The starting design is a 70-residue helical minibinder that lays its second and third helices against the HPr-like protein Crh from Bacillaceae.

Target sequence: MLIKRMKVQLSGGLLARHTALFVREACSFQSDIFLSKDGKCVNGKSIMKVMALAVKKGDEITLLTNGADEHVAARTLEEFLLTKHR

Starting binder sequence: MNKLSKEEKERLLKEVEEFVKSLAEEFGIDEEIYNLLFNEFESAVEKGELDEKEFRKQAKIIKKAFEEEQ

Structure prediction before any mutation:
Amino acid sequence: MLIKRMKVQLSGGLLARHTALFVREACSFQSDIFLSKDGKCVNGKSIMKVMALAVKKGDEITLLTNGADEHVAARTLEEFLLTKHR
Amino acid sequence: MNKLSKEEKERLLKEVEEFVKSLAEEFGIDEEIYNLLFNEFESAVEKGELDEKEFRKQAKIIKKAFEEEQ
Repeated sequence: MLIKRMKVQLSGGLLARHTALFVREACSFQSDIFLSKDGKCVNGKSIMKVMALAVKKGDEITLLTNGADEHVAARTLEEFLLTKHR
Repeated sequence: MNKLSKEEKERLLKEVEEFVKSLAEEFGIDEEIYNLLFNEFESAVEKGELDEKEFRKQAKIIKKAFEEEQ
């Protein structure tokens, strides 16, 4: 189980299209993926739940990955959130 | 949430399809993202985790997110 706290650098945050792309990437991993913001923790493989978090650039979030591929999942999704433009 | 009838599920899934199609037309969502959205809604309806009231609530949140991204 890996836990990574970060400040989102993605322009536009995890709204709309970026949420869909994030969730697509998360679904490619066998690990469980969770996102947490302001004490609200959601399944990172759910477009509806992730979009409802309304993650914006500059927000502090926690990424949790747990499973056989948890290290690759955490690295990939962290890079997604720390990339300014996608 | 109460279990939906077959007819209620079909009606709700038609509304879901129309909603996701409208998002794609207005905001330019590609086929892969279209399918991810539709499949998540469809699964929730089939599992009884989404009824018409909850769908409308979620649809407003999603549409607002696309509007804010523009």

Every structure and binding outcome here is computed, and none has been measured.

On the binder's second helix, Glu32 and Leu36 meet target Arg24, Ile33 rests on Ala20, and Leu37, Glu40 and Phe41 cover the target stretch from Ser46 to Met48. On its third helix, Gln58, Ile61 and Ile62 face target Met48, Ala52 and Met51 respectively, while Ala65, Phe66 and Glu69 gather around target Ala16. Each variant is made from the best design so far, called the template, and is compared with it.

The first variant changes binder Gln58 to Tyr, where the glutamine lies against target Met48. The model suggests that this leaves affinity higher than before. The tyrosine keeps the Met48 contact and also reaches target Lys49, probably because its broad ring offers more surface to both the methionine and the hydrocarbon part of the lysine. Tyr58 enters the template.

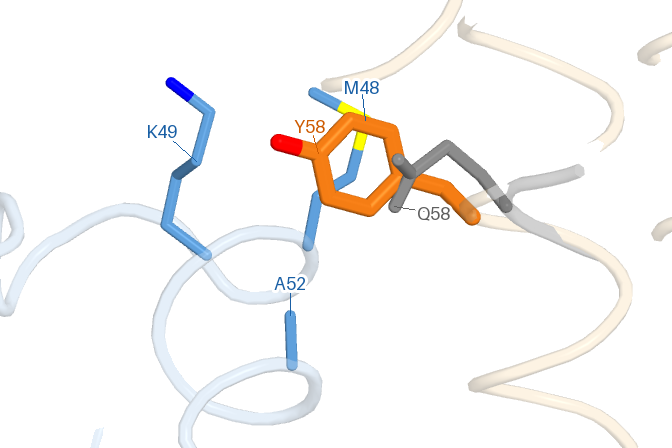
Gln58 to Tyr, with the old side chain in gray, the new one in orange, and target Met48, Lys49 and Ala52 in blue. Throughout, dashed lines are the polar contacts of just the one model drawn; only those that persist from model to model count as bonds in the text.

Next come Glu32 to Gln and Tyr58 to Ile. The glutamate forms a salt bridge with target Arg24, and the tyrosine covers target Met48 and Lys49. Together these changes greatly weaken predicted binding, and the template stands. Gln32 still hydrogen-bonds to Arg24 but carries no charge, and Ile58 touches only Met48. Either loss could be responsible, and a new hydrogen bond from the binder's Phe27 backbone to target Arg17 evidently does not compensate.

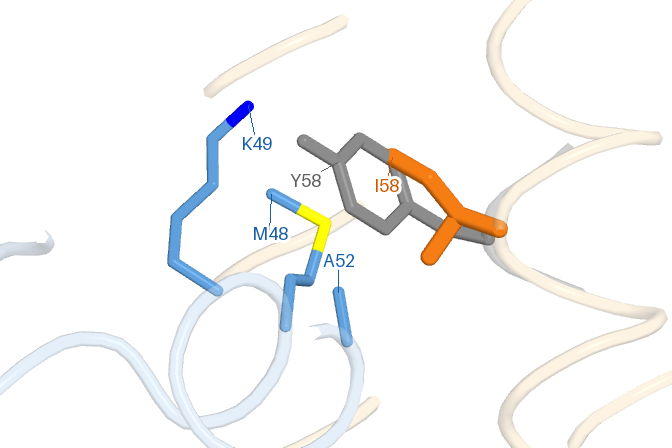
Tyr58 to Ile beside target Met48, Lys49 and Ala52.

Binder Glu68, near the end of the third helix, only grazes target Leu15. Following the change of Glu68 to Leu, computed binding is essentially unaltered. The leucine makes the same glancing contact, so it presumably buries too little surface to matter. The template keeps Glu68.

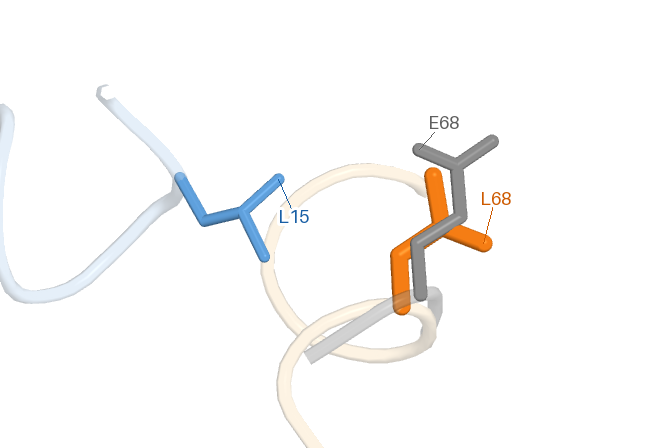
Glu68 to Leu near target Leu15.

Now consider Glu40 to Trp with Phe41 to Val. Binder Glu40 sits against target Ser46, Ile47 and Met48, hydrogen-bonding to the serine and to the backbone of the other two, while Phe41 leans on Met48. If these changes are made, the binder is expected to bind far worse, so neither is kept. The model cannot place this variant reliably, which leaves no new contacts to examine. Chemically, tryptophan cannot replace a carboxylate as an acceptor for backbone NH groups, and valine has less reach than phenylalanine, but their effects cannot be separated.

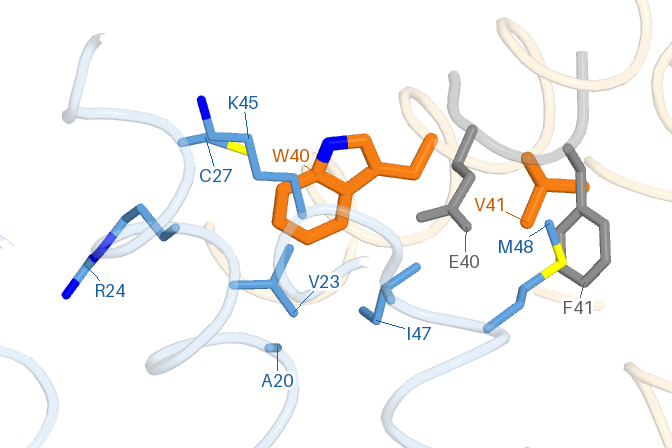
Glu40 to Trp and Phe41 to Val, with target residues including Val23, Arg24, Ile47 and Met48.

Another variant pairs Glu40 to Lys with Tyr58 to Arg, replacing the binder's hydrogen-bonding partner for target Ser46 through Met48 and its ring over Met48 and Lys49. With these changes, modelled binding comes out far weaker than for the template, which is retained. No trustworthy arrangement of the complex emerges. Lysine cannot accept the backbone hydrogen bonds, and added positive charge near target Lys49 may be repulsive as well.

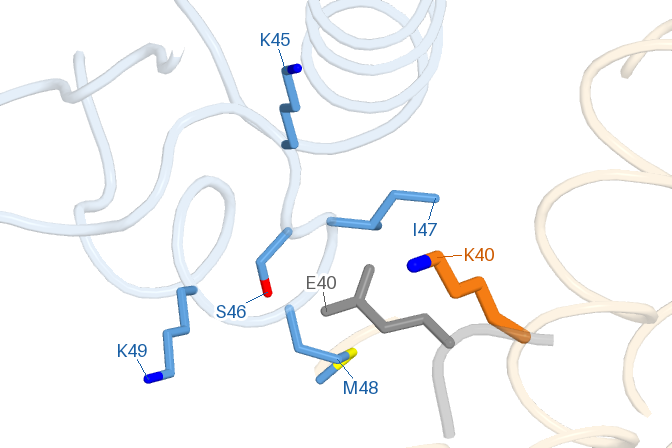
Glu40 to Lys beside the target stretch from Lys45 to Lys49.

Three binder changes then arrive together: Glu32 to Tyr, Leu37 to Met and Glu69 to Leu. In the template, Glu32 pairs with target Arg24, Leu37 touches target Ile47, and Glu69 lies on target Ala16 and Arg17, hydrogen-bonding to the arginine's backbone. The sequence containing all three is predicted to bind much more loosely and is set aside. Its position on the target is uncertain. Removing acids that face arginines is a plausible cause, although the methionine may contribute.

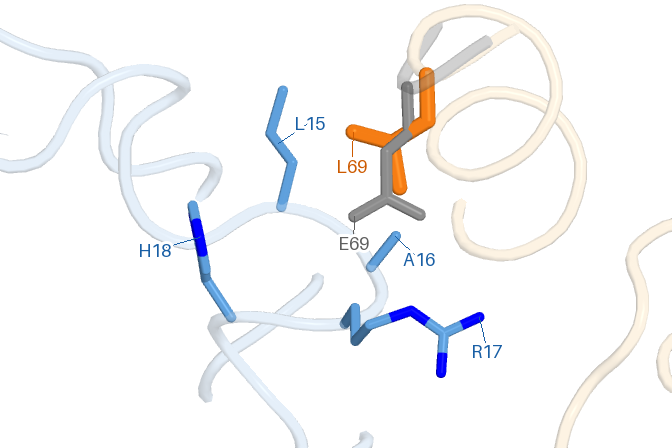
Glu69 to Leu, with the variant laid onto the earlier design's pose, near target Leu15, Ala16, Arg17 and His18.

Binder Glu69 to Asp, made alone, shortens the side chain that meets target Ala16 and Arg17. The model suggests that affinity stays about where it was. Aspartate preserves the Ala16 contact and the hydrogen bond to the Arg17 backbone, though neither it nor binder Ile33 now rests against that arginine. Such packing appears dispensable here. The template keeps Glu69.

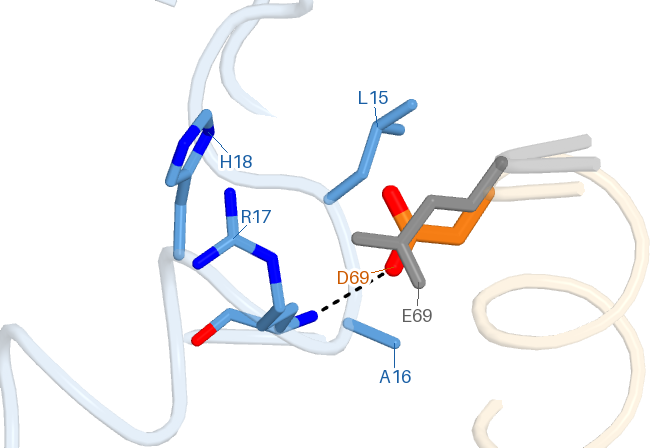
Glu69 to Asp beside target Leu15, Ala16, Arg17 and His18.

The next variant combines Lys3 to Ser, Glu42 to Gln and Tyr58 to Glu. Binder Lys3, in a loop, and Glu42, on the second helix, have no lasting contact with the target, whereas Tyr58 lies over its Met48 and Lys49. This combination weakens predicted binding and is not carried forward. Glu58 still touches Met48 and even forms a salt bridge with Lys49. An exposed ion pair may be worth less than aromatic packing, since both charges must shed water to meet, but the other two changes cannot be excluded as causes.

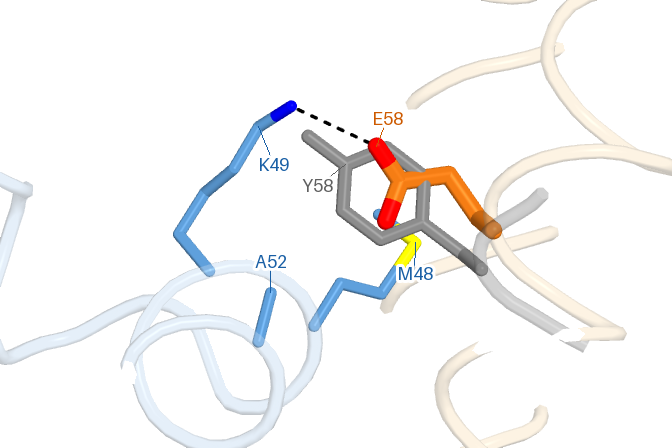
Tyr58 to Glu facing target Met48, Lys49 and Ala52.

Ala65 to Asn is then tried with Glu69 to Asp. The binder's alanine touches target Ala16 and Met51, and its glutamate meets Ala16 and Arg17. Following these changes, computed binding is about the same, and the template stays. Asn65 contacts target Leu15 and Met51 and hydrogen-bonds to the Ala16 backbone, while Asp69 behaves as before. The added hydrogen bond brings no evident gain, perhaps because it merely replaces one made with water.

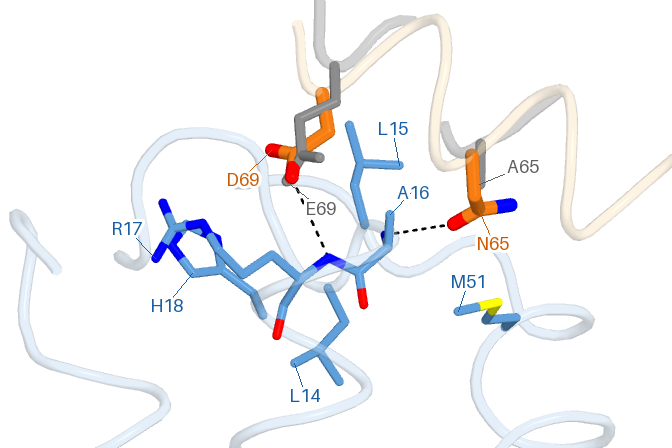
Ala65 to Asn and Glu69 to Asp, with target residues including Leu15, Ala16, Arg17 and Met51.

Binder Glu40 to Asp alters the residue that hydrogen-bonds to target Ser46 and the backbone of Ile47 and Met48. If this change is made, the binder is expected to bind better. Aspartate keeps all of the glutamate's contacts. Elsewhere, binder Glu69 gains a salt bridge with target Arg17, while Ile33 loses touch with that arginine. Ile47 and Met48 begin a target helix, where free backbone NH groups welcome a negative charge, and the shorter acid probably caps them with less flexibility to give up. Asp40 joins the template.

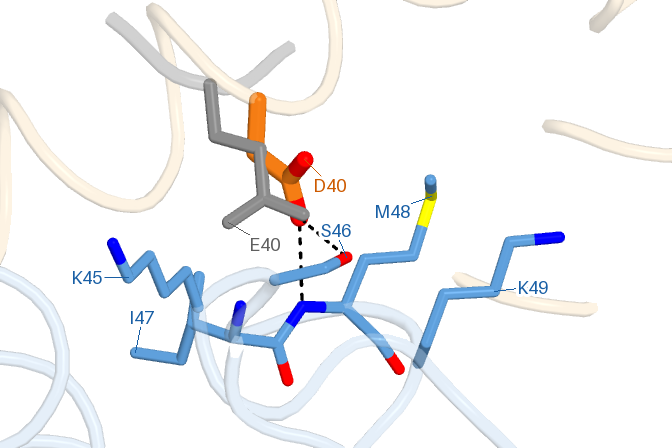
Glu40 to Asp with target Ser46, Ile47, Met48 and the flanking lysines.

Glu69 to Asp returns on this template, where the glutamate has a salt bridge to target Arg17 in addition to its earlier contacts. With the change, predicted binding comes out about equal to the template's, so Glu69 remains. Aspartate holds on to target Ala16 and the Arg17 backbone, but loses the salt bridge and packing with the arginine, and binder Ala65 slips off Ala16. This salt bridge therefore seems to contribute little.

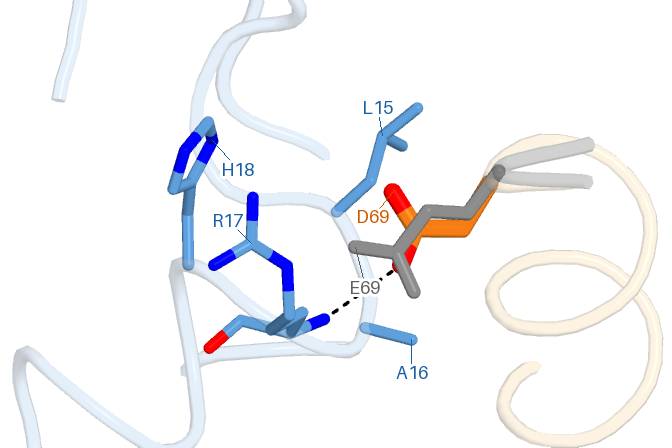
Glu69 to Asp against the target segment from Leu15 to His18.

Ile33 to Thr comes next, together with Glu68 to Leu. Binder Ile33 rests on target Ala20, and Glu68 brushes target Leu15. The sequence containing both is predicted to bind more tightly and becomes the template. Thr33 still meets Ala20, and Leu68 makes no persistent contact. The gains appear elsewhere: binder Asp30 forms a salt bridge with target Arg24, Leu36 reaches target Val23, and Ile62 reaches target Met48. The smaller threonine may let the helices settle differently. The earlier neutral result for Leu68 fits that reading, but Thr33 is not tested alone.

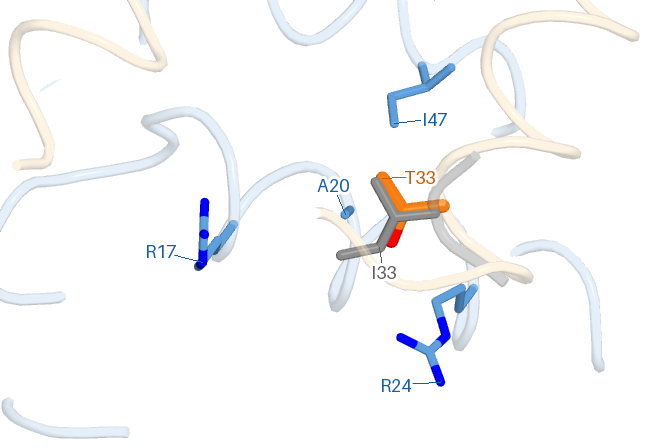
Ile33 to Thr among target Arg17, Ala20, Arg24 and Ile47.

Another variant carries Ala44 to Ser, Glu49 to Arg and Glu69 to Asp. Binder Ala44 just skims target Met48, the binder's loop residue Glu49 has no regular target partner, and Glu69 meets target Ala16 and Arg17. These changes strengthen modelled binding, and all three are kept. Ser44 and Arg49 engage the target no more than their predecessors, and Asp69 retains Ala16 and the backbone hydrogen bond to Arg17. The contacts do not explain the gain.

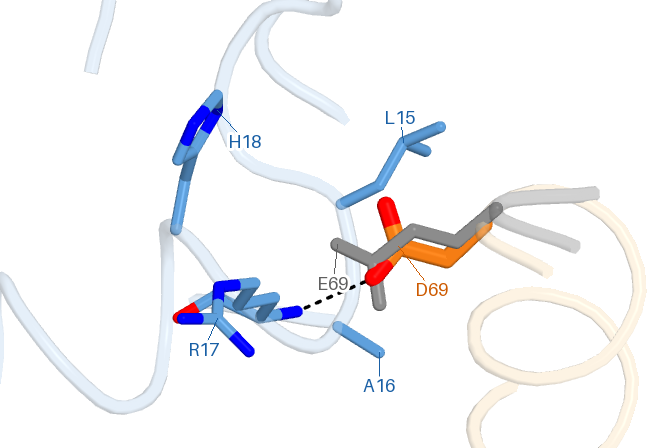
Glu69 to Asp alongside target Leu15, Ala16, Arg17 and His18.

Ser22 to Asp changes a position on the binder's first helix that has no stable contact with the target. Following this change, predicted binding is about unaltered. The aspartate likewise finds no partner, probably because it lies too far from the interface, and the template keeps Ser22.

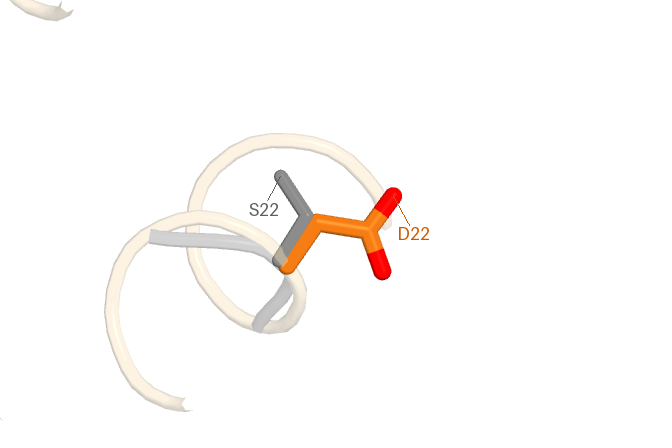
Ser22 to Asp, with no target residue near enough to be drawn.

Binder Leu36 now lies against target Val23, Arg24 and Ile47. If Leu36 to Ile is made, the binder is expected to bind worse. Isoleucine keeps Arg24 and Ile47 but loses Val23. The two side chains have the same atoms, but isoleucine branches closer to the backbone, a shape that seems to fill this patch less well. Leu36 stays.

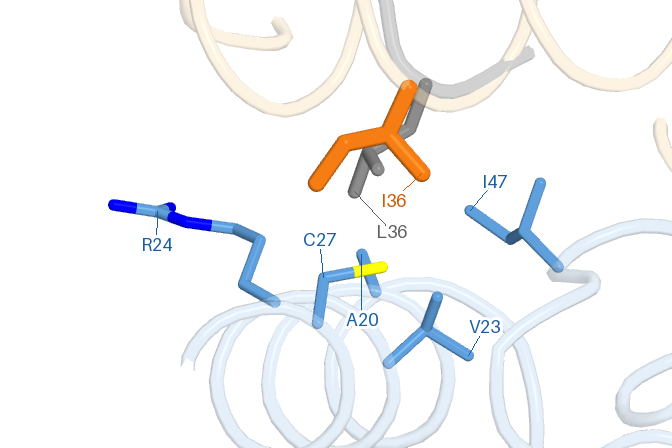
Leu36 to Ile, with target residues including Val23, Arg24 and Ile47.

Ile62 to Val is then paired with Ala65 to Asn. Binder Ile62 touches target Met48 and Met51, and Ala65 touches target Ala16 and Met51. With both changes, computed binding comes out stronger than for the template, and both are adopted. Val62 keeps both methionines, Asn65 touches Met51 without its earlier backbone hydrogen bond, and binder Ile61 gains a contact with Met51. Trimming position 62 may let the third helix fit more closely around that methionine, though neither change can be credited separately.

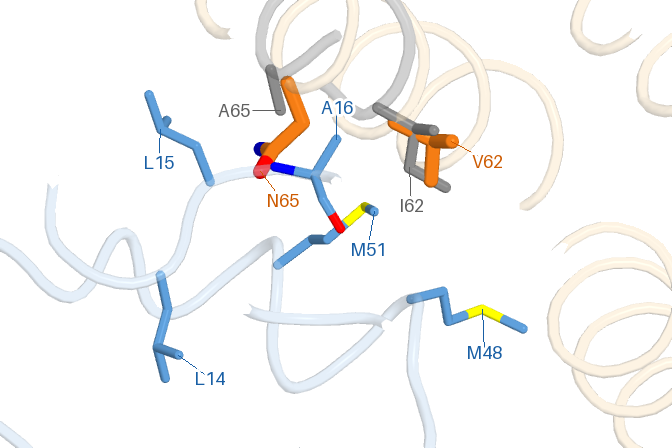
Ile62 to Val and Ala65 to Asn, with target residues including Leu15, Ala16, Met48 and Met51.

This variant is the best design overall. It is predicted to bind far better than the starting design, and its interface is modelled with confidence. It carries Thr33, Asp40, Ser44, Arg49, Tyr58, Val62, Asn65, Leu68 and Asp69.

Final binder sequence: MNKLSKEEKERLLKEVEEFVKSLAEEFGIDEETYNLLFNDFESSVEKGRLDEKEFRKYAKIVKKNFELDQ

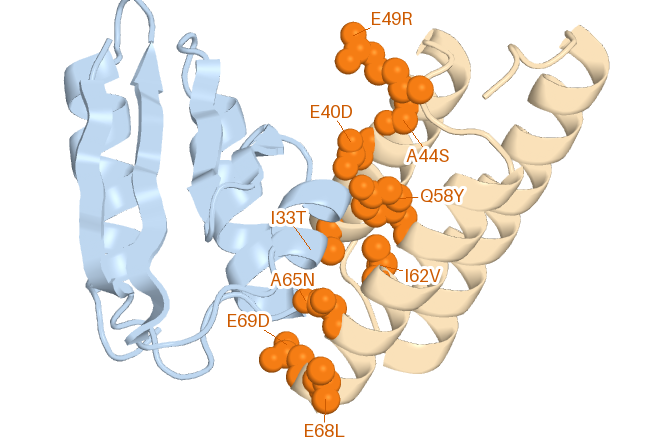
The whole final complex, with the target in pale blue, the binder in pale orange, and side chains that differ from the start as orange spheres.

The predictions favor a binder that caps the target helix beginning at Ile47 with an acid at position 40, preferably aspartate. Around that anchor they favor well-fitted nonpolar surface: tyrosine at binder position 58 over target Met48 and Lys49, and leucine at 36 against target Val23, Arg24 and Ile47. Binder Leu37, Phe41, Leu50, Ile61, Val62 and Phe66 complete the cover of target Ile47, Met48 and Met51. Smaller side chains at 33 and 62 are favored in the combinations tried. At the edges, the best design keeps an acid at 32 for target Arg24 and another at 69 for the Arg17 backbone, where glutamate and aspartate serve about equally.

The predictions argue against isoleucine at 36. On the evidence of combined changes, they also argue against a bulky or positive residue at 40, giving up the aromatic rings at 41 and 58, and removing the acids that face the target's arginines.